Editing a minibinder against a Marinobacter antitoxin

The target is a putative antitoxin component of a toxin-antitoxin system from Marinobacter, in the TIGR02293 family.

Target sequence: MPSRRITKIRVSETEVLIALPLGVLADSGFKDGQLIQVTVEDGTIILNSGEQGSTGDNLDGLVAQIHMKALDLFEGDEAARDRWMRSPIRALGWKSPDQMLQSVEDIETLCLVIGRLDRGSFP

Starting binder, 88 residues: SNALFSEEEKREIADEIANEIIRLAKEGKSKEEVKEAVREILRKYGISSSSRIDDLLDEGYELAAEVEDEDEEFAYDLIMPLFYSFLN

Folding the sequences together gives this model.
């Protein structure tokens, strides 16, 4: 029988966090670092994979999110972001981030790499 | 520098520089000690000093100095591109 899960919302000045129990990944097929669409309908929060719930142009939206995530990594410095996006990256098997914008799978990989770099990069 | 390096050479030079910055910063060397060590690498490859290089060295050192030990390997992918892009 499916079981219901309970978690807590944590709110800070910069974000809202919901910690999902690990069993949610096993039951849903979501992966670490996967891009998730968040939709709010009548007080309900719906979490979908990035390839569902789109208005038809989902890849372009994912690319825009990557550019924003990378910009945040460089604290708003667009030139630094663009330089990095064109450079070969060891964590990407020496592909550039620009080469990783051609499929949802590659974008998900790049998003994971950006997330790891962001954890290690402090002002 | 506008030296004519192949793409493989640019990556190898940038790799050497990034690894040296990270190593020395984690050994607790001062910013100026790290910058001078990298200037010696640049001289080995015939790359002259400039204010642009000095700015890159400052940025590379600060990226390496701010990274936690467990994330040290990821600093490479922020530092190496600085120097790789400069060599283009």
């Amino acid at each position: 029988m499916p079981s219901r899960r309970i978690t807590k919302i944590r709110v800070s000045e910069t974000e809202v966090l919901i910690a999902l129990p690990l069993g949610v990944l096993a039951d849903s097929g979501f992966k670490d670092g996967q891009l998730i669409q968040v939709t709010v309908e009548d007080g309900t929060i719906i979490l979908n994979s990035g390839e569902q719930g789109s208005t038809g142009d989902n890849l372009d939206g994912l690319v825009a999110q990557i550019h924003m995530k990378a910009l945040d990594l460089f604290e708003g410095d667009e030139a630094a972001r663009d330089r990095w996006m064109r450079s070969p990256i060891r964590a990407l098997g020496w592909k550039s981030p620009d080469q990783m914008l051609q499929s949802v799978e590659d974008i998900e990989t790049l998003c994971l790499v950006i997330g790891r770099l962001d954890r290690g990069s402090f002002p | 520098s506008n030296a004519l390096f192949s793409e493989e050479e640019k990556r190898e030079i940038a790799d050497e520089i990034a690894n040296e910055i990270i190593r020395l910063a984690k050994e607790g060397k001062s910013k100026e000690e790290v910058k001078e060590a990298v200037r010696e690498i640049l001289r080995k490859y015939g790359i002259s000093s400039s204010s642009r290089i000095d700015d890159l060295l400052d940025e590379g050192y600060e990226l390496a100095a701010e990274v936690e030990d467990e994330d040290e390997e990821f600093a490479y992918d922020l530092i190496m591109p600085l120097f790789y892009s400069f060599l283009n």

The site includes target F74, a helix and loop running from R83 to W94, and the chain's end from V113 to P123. It mixes hydrophobic side chains with arginines, and the binder meets it mainly through helix 4. All structures and binding outcomes here come from computation rather than experiment. Each step edits the template, meaning the best design so far.

1. Consider I53L, L63I and E68D. Do they raise, lower or preserve predicted binding? They lower it. Binder positions 53 and 63, in helix 3, have no steady target contact before or after. In the following loop, the shorter D68 loses a faint touch on target F122, too little to explain the drop. The template stays.

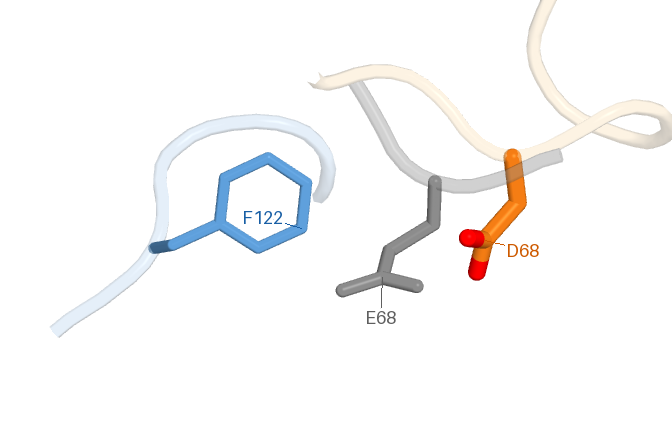
E68D beside target F122, with the old side chain gray, the new one orange and target residues blue. Dashes in these pictures mark polar contacts in a single prediction; the description keeps to bonds found in a majority of the models.

2. Is L63A with E66F and E68A an improvement or a regression? A large predicted regression. Binder E66 had grazed target F122 and P123, and E68 had grazed F122. The variant cannot be placed reliably on the target, so the cause stays open, and we discard it.

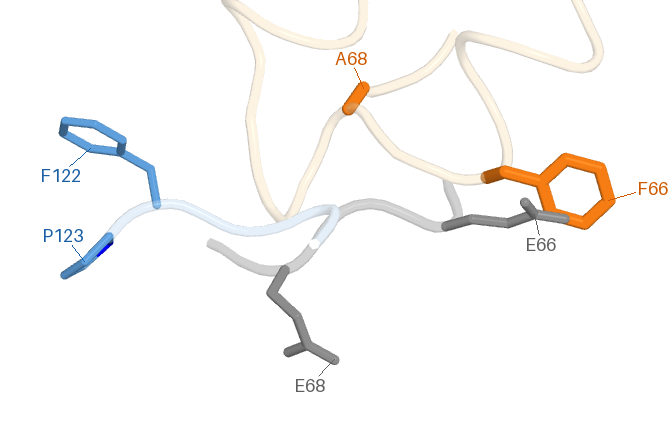
E66F and E68A near target F122 and P123.

3. Do E73Y, Y76Q and L82D, all in helix 4, make the binder bind better? No, it is predicted to bind worse. Binder Y73 rests against target R90 and A91, with a backbone hydrogen bond to R90, and binder D82 forms a salt bridge with target R83. Position 76 keeps target R90 but loses W94. Losing that aromatic contact may outweigh the gains, though no edit is tested alone. None is kept.

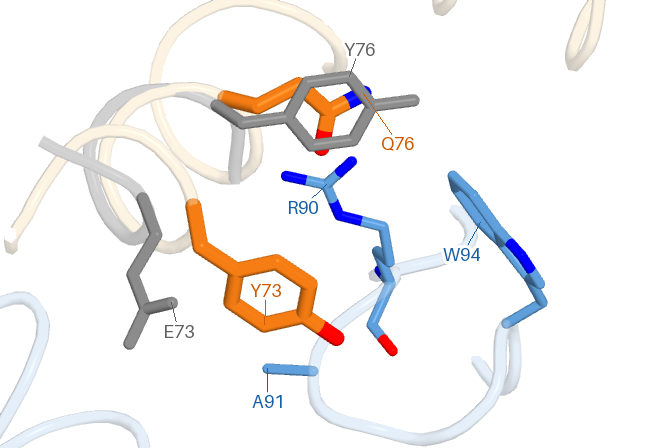
Y76Q and E73Y with target R90, A91 and W94.

4. Consider A14G, in helix 1. What happens to predicted binding? It rises. Neither alanine nor glycine here makes steady contact with the target, so the contacts do not explain the gain. G14 joins the template.

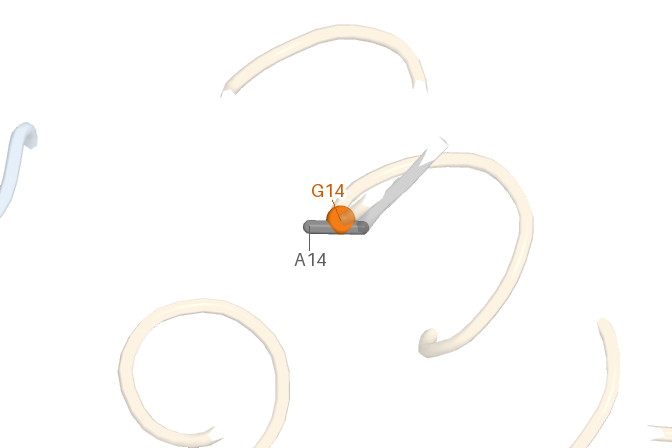
A14G, with no target residue close enough to draw.

5. Is P81K an improvement or a regression? A severe regression in the prediction. Binder P81, in helix 4, sits against target W84 and S87, and with lysine no dependable bound arrangement emerges. A spot that fits a compact ring probably cannot take a long, charged chain. Proline stays.

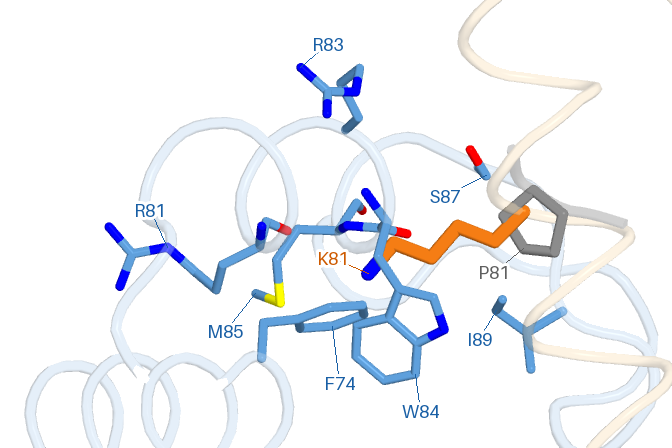
P81K laid onto the earlier design's pose, near target W84, S87 and I89.

6. Do V67N, E68S and Y84W strengthen binding? No, computed binding is far worse. The two loop positions have no steady target contact either way. Binder W84 covers target S87 and P88 as the tyrosine did, and binder M80 gains target W94. These contacts do not account for the loss, and the template is unchanged.

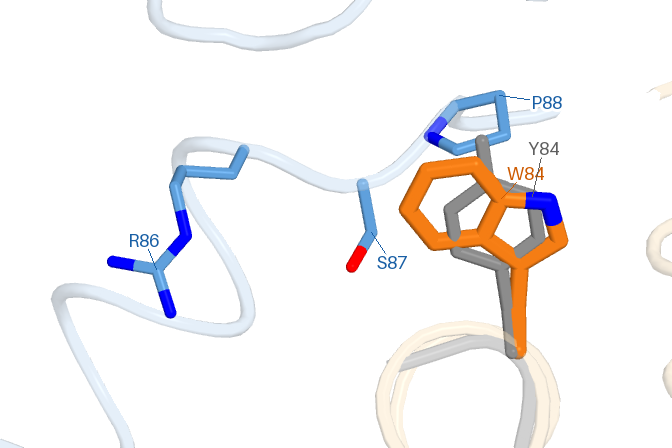
Y84W beside target R86, S87 and P88.

7. Take E66Y, F74Q and P81N. Do they raise, lower or preserve predicted binding? They lower it sharply, leaving the binder's placement uncertain. Binder E66 had no steady contact, but binder F74 lay against target R116 and L117, and binder P81 against target W84 and S87. Step 5 makes losing proline a plausible cause, without clearing the others. All are dropped.

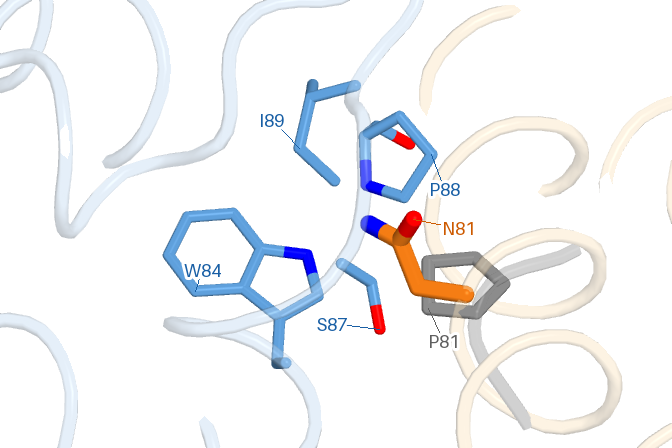
P81N laid onto the earlier design's pose, with target W84, S87, P88 and I89.

8. Is D77G with Y84W a gain or a setback? A large predicted setback, with no trustworthy complex. Binder D77, in helix 4, had a backbone hydrogen bond to target W84, touched target I89 and R90, and hydrogen bonded to the backbone of R90 and A91. Glycine has no side chain to offer that loop, a likely cause, although the tryptophan's share is unknown. The template stands.

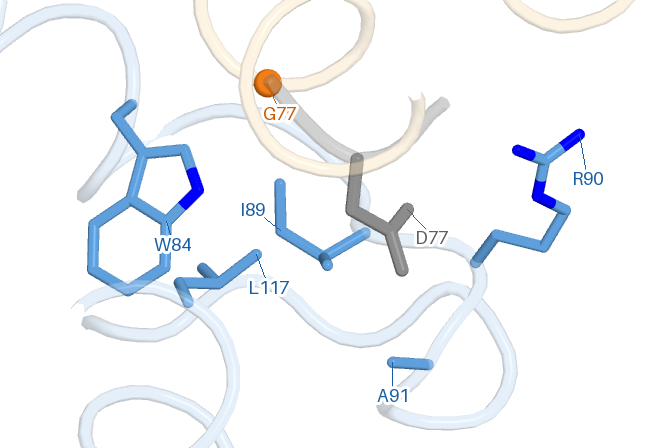
D77G among target W84, I89, R90, A91 and L117.

9. Do D71Y, F74D and Y84W make the binder bind better? Yes, predicted binding goes up. In the binder's loop, Y71 lies against target R116, R119 and G120, where aspartate had no steady partner. Binder D74 gives up target L117 but adds a salt bridge to R116. Binder W84 still covers target S87 and P88, and binder S85 gains a hydrogen bond to S87. A ring and a carboxylate both suit arginines, which may explain the gain, but no single edit can claim it. All three enter the template.

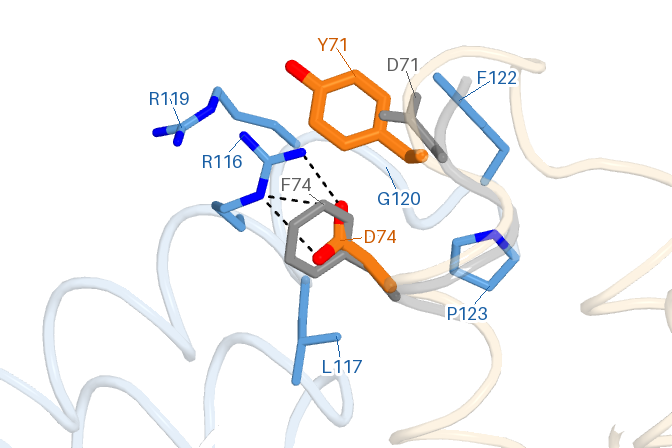
D71Y and F74D with target R116, L117, R119 and G120.

10. Consider Y76W with D77G. Does modelled binding rise, fall or hold? It falls steeply, and no reliable pose is found. Binder Y76 had rested on target R90 and W94, while binder D77 held the backbone of target R90 and A91. D77G is shared with step 8, so it is the likelier cause. Neither edit is kept.

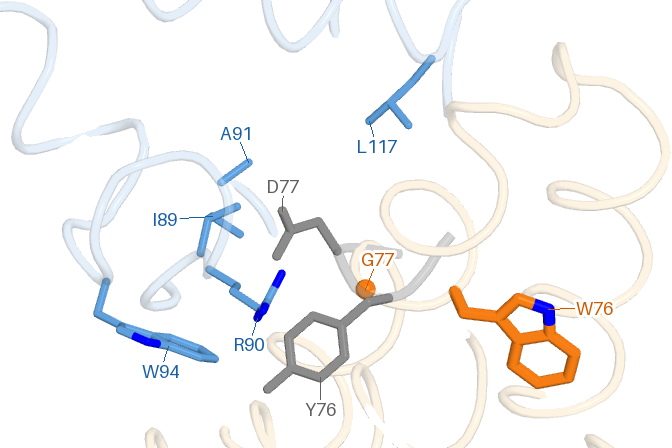
D77G and Y76W near target R90, A91 and W94.

11. Is E68M with P81S and S85D an improvement or a regression? A large computed regression, again without a credible placement. Binder E68 had only brushed target G120, whereas binder S85 hydrogen bonded to target S87 and binder P81 fitted against target W84 and S87. Losing proline is again a reasonable suspect. We keep the template.

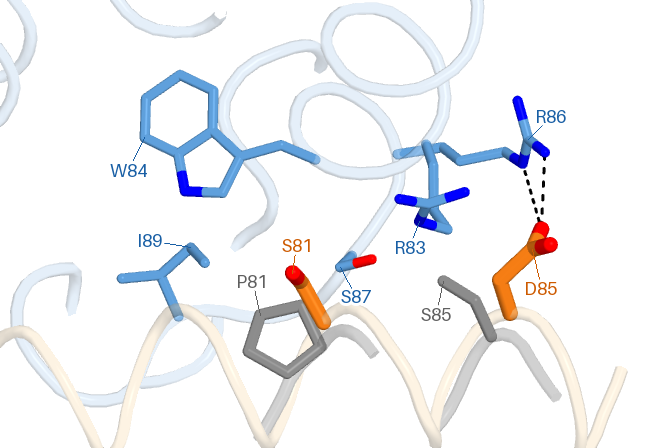
P81S and S85D near target R83, W84 and S87.

12. Do L4N, E66K and D77N improve binding? No, it is predicted to be much weaker. Binder position 4 has no steady contact, and position 66 trades target F122 for a faint touch on P123. Binder N77 retains the aspartate's hydrogen bonds, though a neutral amide may hold backbone NH groups less firmly. New salt bridges to target R83 and R90 appear elsewhere, while binder Y71 loses target R116. The edits are dropped.

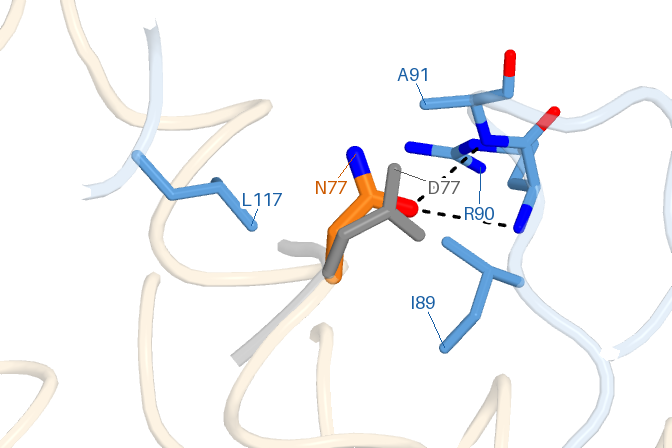
D77N with target I89, R90, A91 and L117.

13. Take D54E, L57I and D77N. Do they raise, lower or preserve predicted binding? They lower it greatly. The two conservative helix 3 edits make no steady target contact. Binder N77 again keeps its hydrogen bonds, but binder Y71 slips off target R116 and R119, and binder E73 loses its backbone bond to target R90. Together with step 12, this suggests the charge at 77 matters. The template stays.

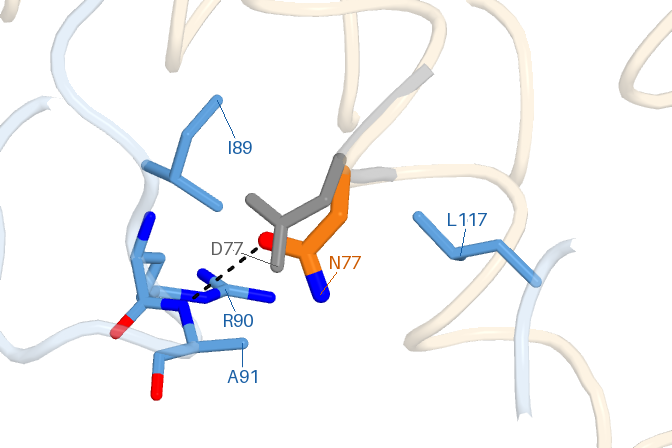
D77N beside target I89, R90, A91 and L117.

14. Is V67A with Y76H an improvement or a regression? A predicted improvement. Binder V67 had skimmed target G120, whereas A67 settles against target F122, as does binder A75. Binder H76 keeps both target R90 and W94, unlike the earlier glutamine. In helix 1, D15 reaches target W94 and N19 hydrogen bonds to target R90. Smaller side chains may let the binder seat more closely. Both edits join the template.

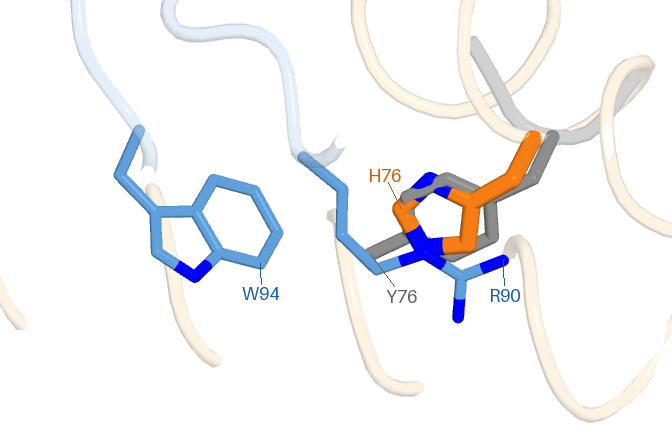
Y76H with target R90 and W94.

15. Do E62Q, L63Y and E68P make the binder bind better? No, predicted binding stays about the same. Binder Q62 loses a slight touch on target P123, and binder Y63 leaves target F122 to graze target F74. Binder P68 swaps a hydrogen bond to target S121 for contact with G120, while binder Y71 gains a hydrogen bond to target R119. The changes may cancel, and the template is retained.

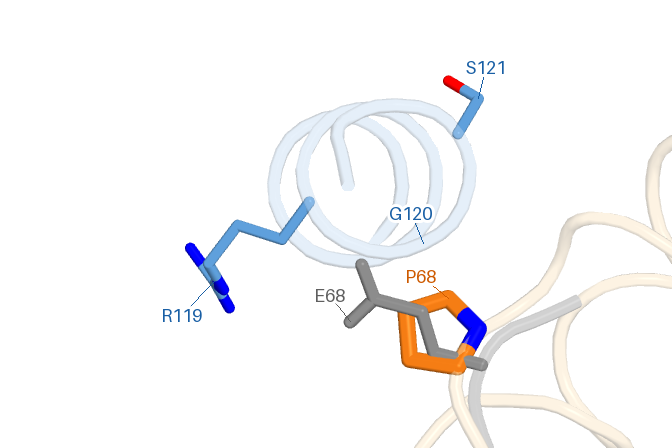
E68P near target R119, G120 and S121.

16. Consider D15E, E68Q and E70R. Which way does predicted binding go? Far down. Binder E15 forms a salt bridge with target R90, and binder R70 hydrogen bonds to the backbone of target L117 and G120. However, binder Q68, N19, A67 and Y71 lose target S121, R90, F122 and R116, respectively, and binder E59 comes near the like charge of target D77. The new bonds may come at the cost of overall fit. We keep none of these edits.

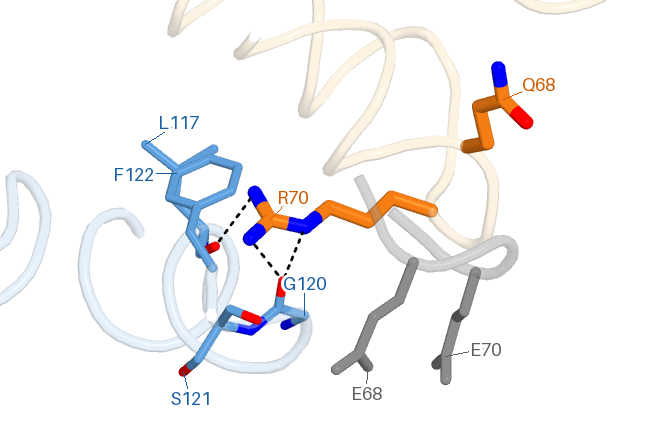
E70R and E68Q near target L117, G120, S121 and F122, with the old binder laid onto the new pose.

17. Is L78E an advance or a regression? A large predicted regression. Binder L78, in helix 4, nestles among target F74, L117 and F122, and glutamate keeps only L117. Binder L63 and A67 also lose target F122. A charge is probably costly to bury in this hydrophobic patch, so leucine stays.

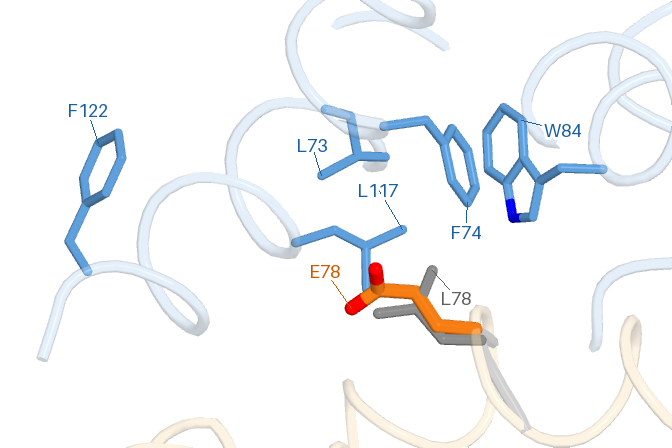
L78E among target F74, L117 and F122.

18. Does E62Q alone make the binder bind better? No, computed binding is about level. This helix 3 position goes from brushing target P123 to resting on it, and its charge seems to matter little. The edit is not adopted.

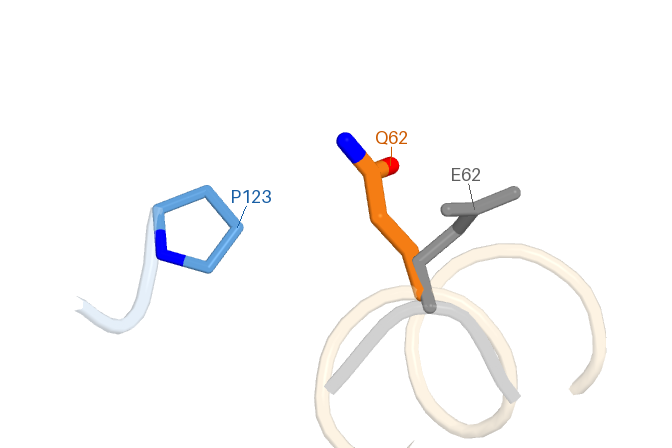
E62Q beside target P123.

The best design is the template from step 14, carrying A14G, V67A, D71Y, F74D, Y76H and Y84W. It is predicted to bind far better than the start, with a confidently modelled interface.

Final sequence: SNALFSEEEKREIGDEIANEIIRLAKEGKSKEEVKEAVREILRKYGISSSSRIDDLLDEGYELAAEAEDEYEEDAHDLIMPLFWSFLN

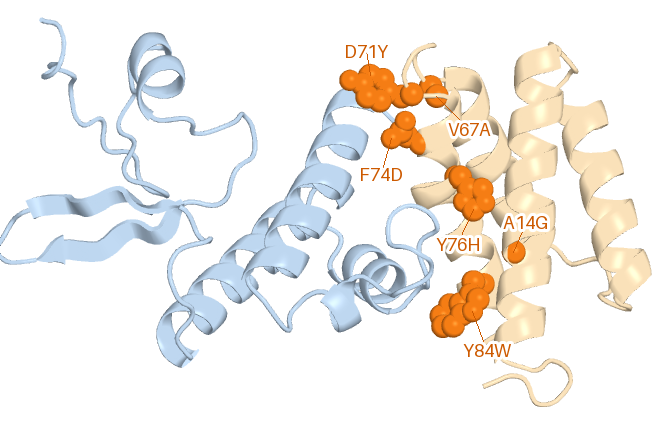
The whole final complex, with the target pale blue, the binder pale orange and side chains that differ from the start as orange spheres.

So what does this target want? The predictions favor an interface built on binder helix 4: aspartate at 77 for the backbone of target R90 and A91, hydrophobic leucine at 78 for target F74, L117 and F122, and compact proline at 81 against target W84 and S87.

On evidence from combined edits, they also favor a ring such as histidine at 76 for target R90 and W94, tyrosine at 71 and aspartate at 74 around target R116, and small alanine at 67 beside target F122. Either tyrosine or tryptophan at 84 covers target S87 and P88, and glycine at 14 helps for reasons the contacts do not show. The predictions disfavor glutamate at 78, replacing the proline at 81, and glycine or even asparagine at 77. They also warn against adding salt bridges or hydrogen bonds at the expense of existing packing.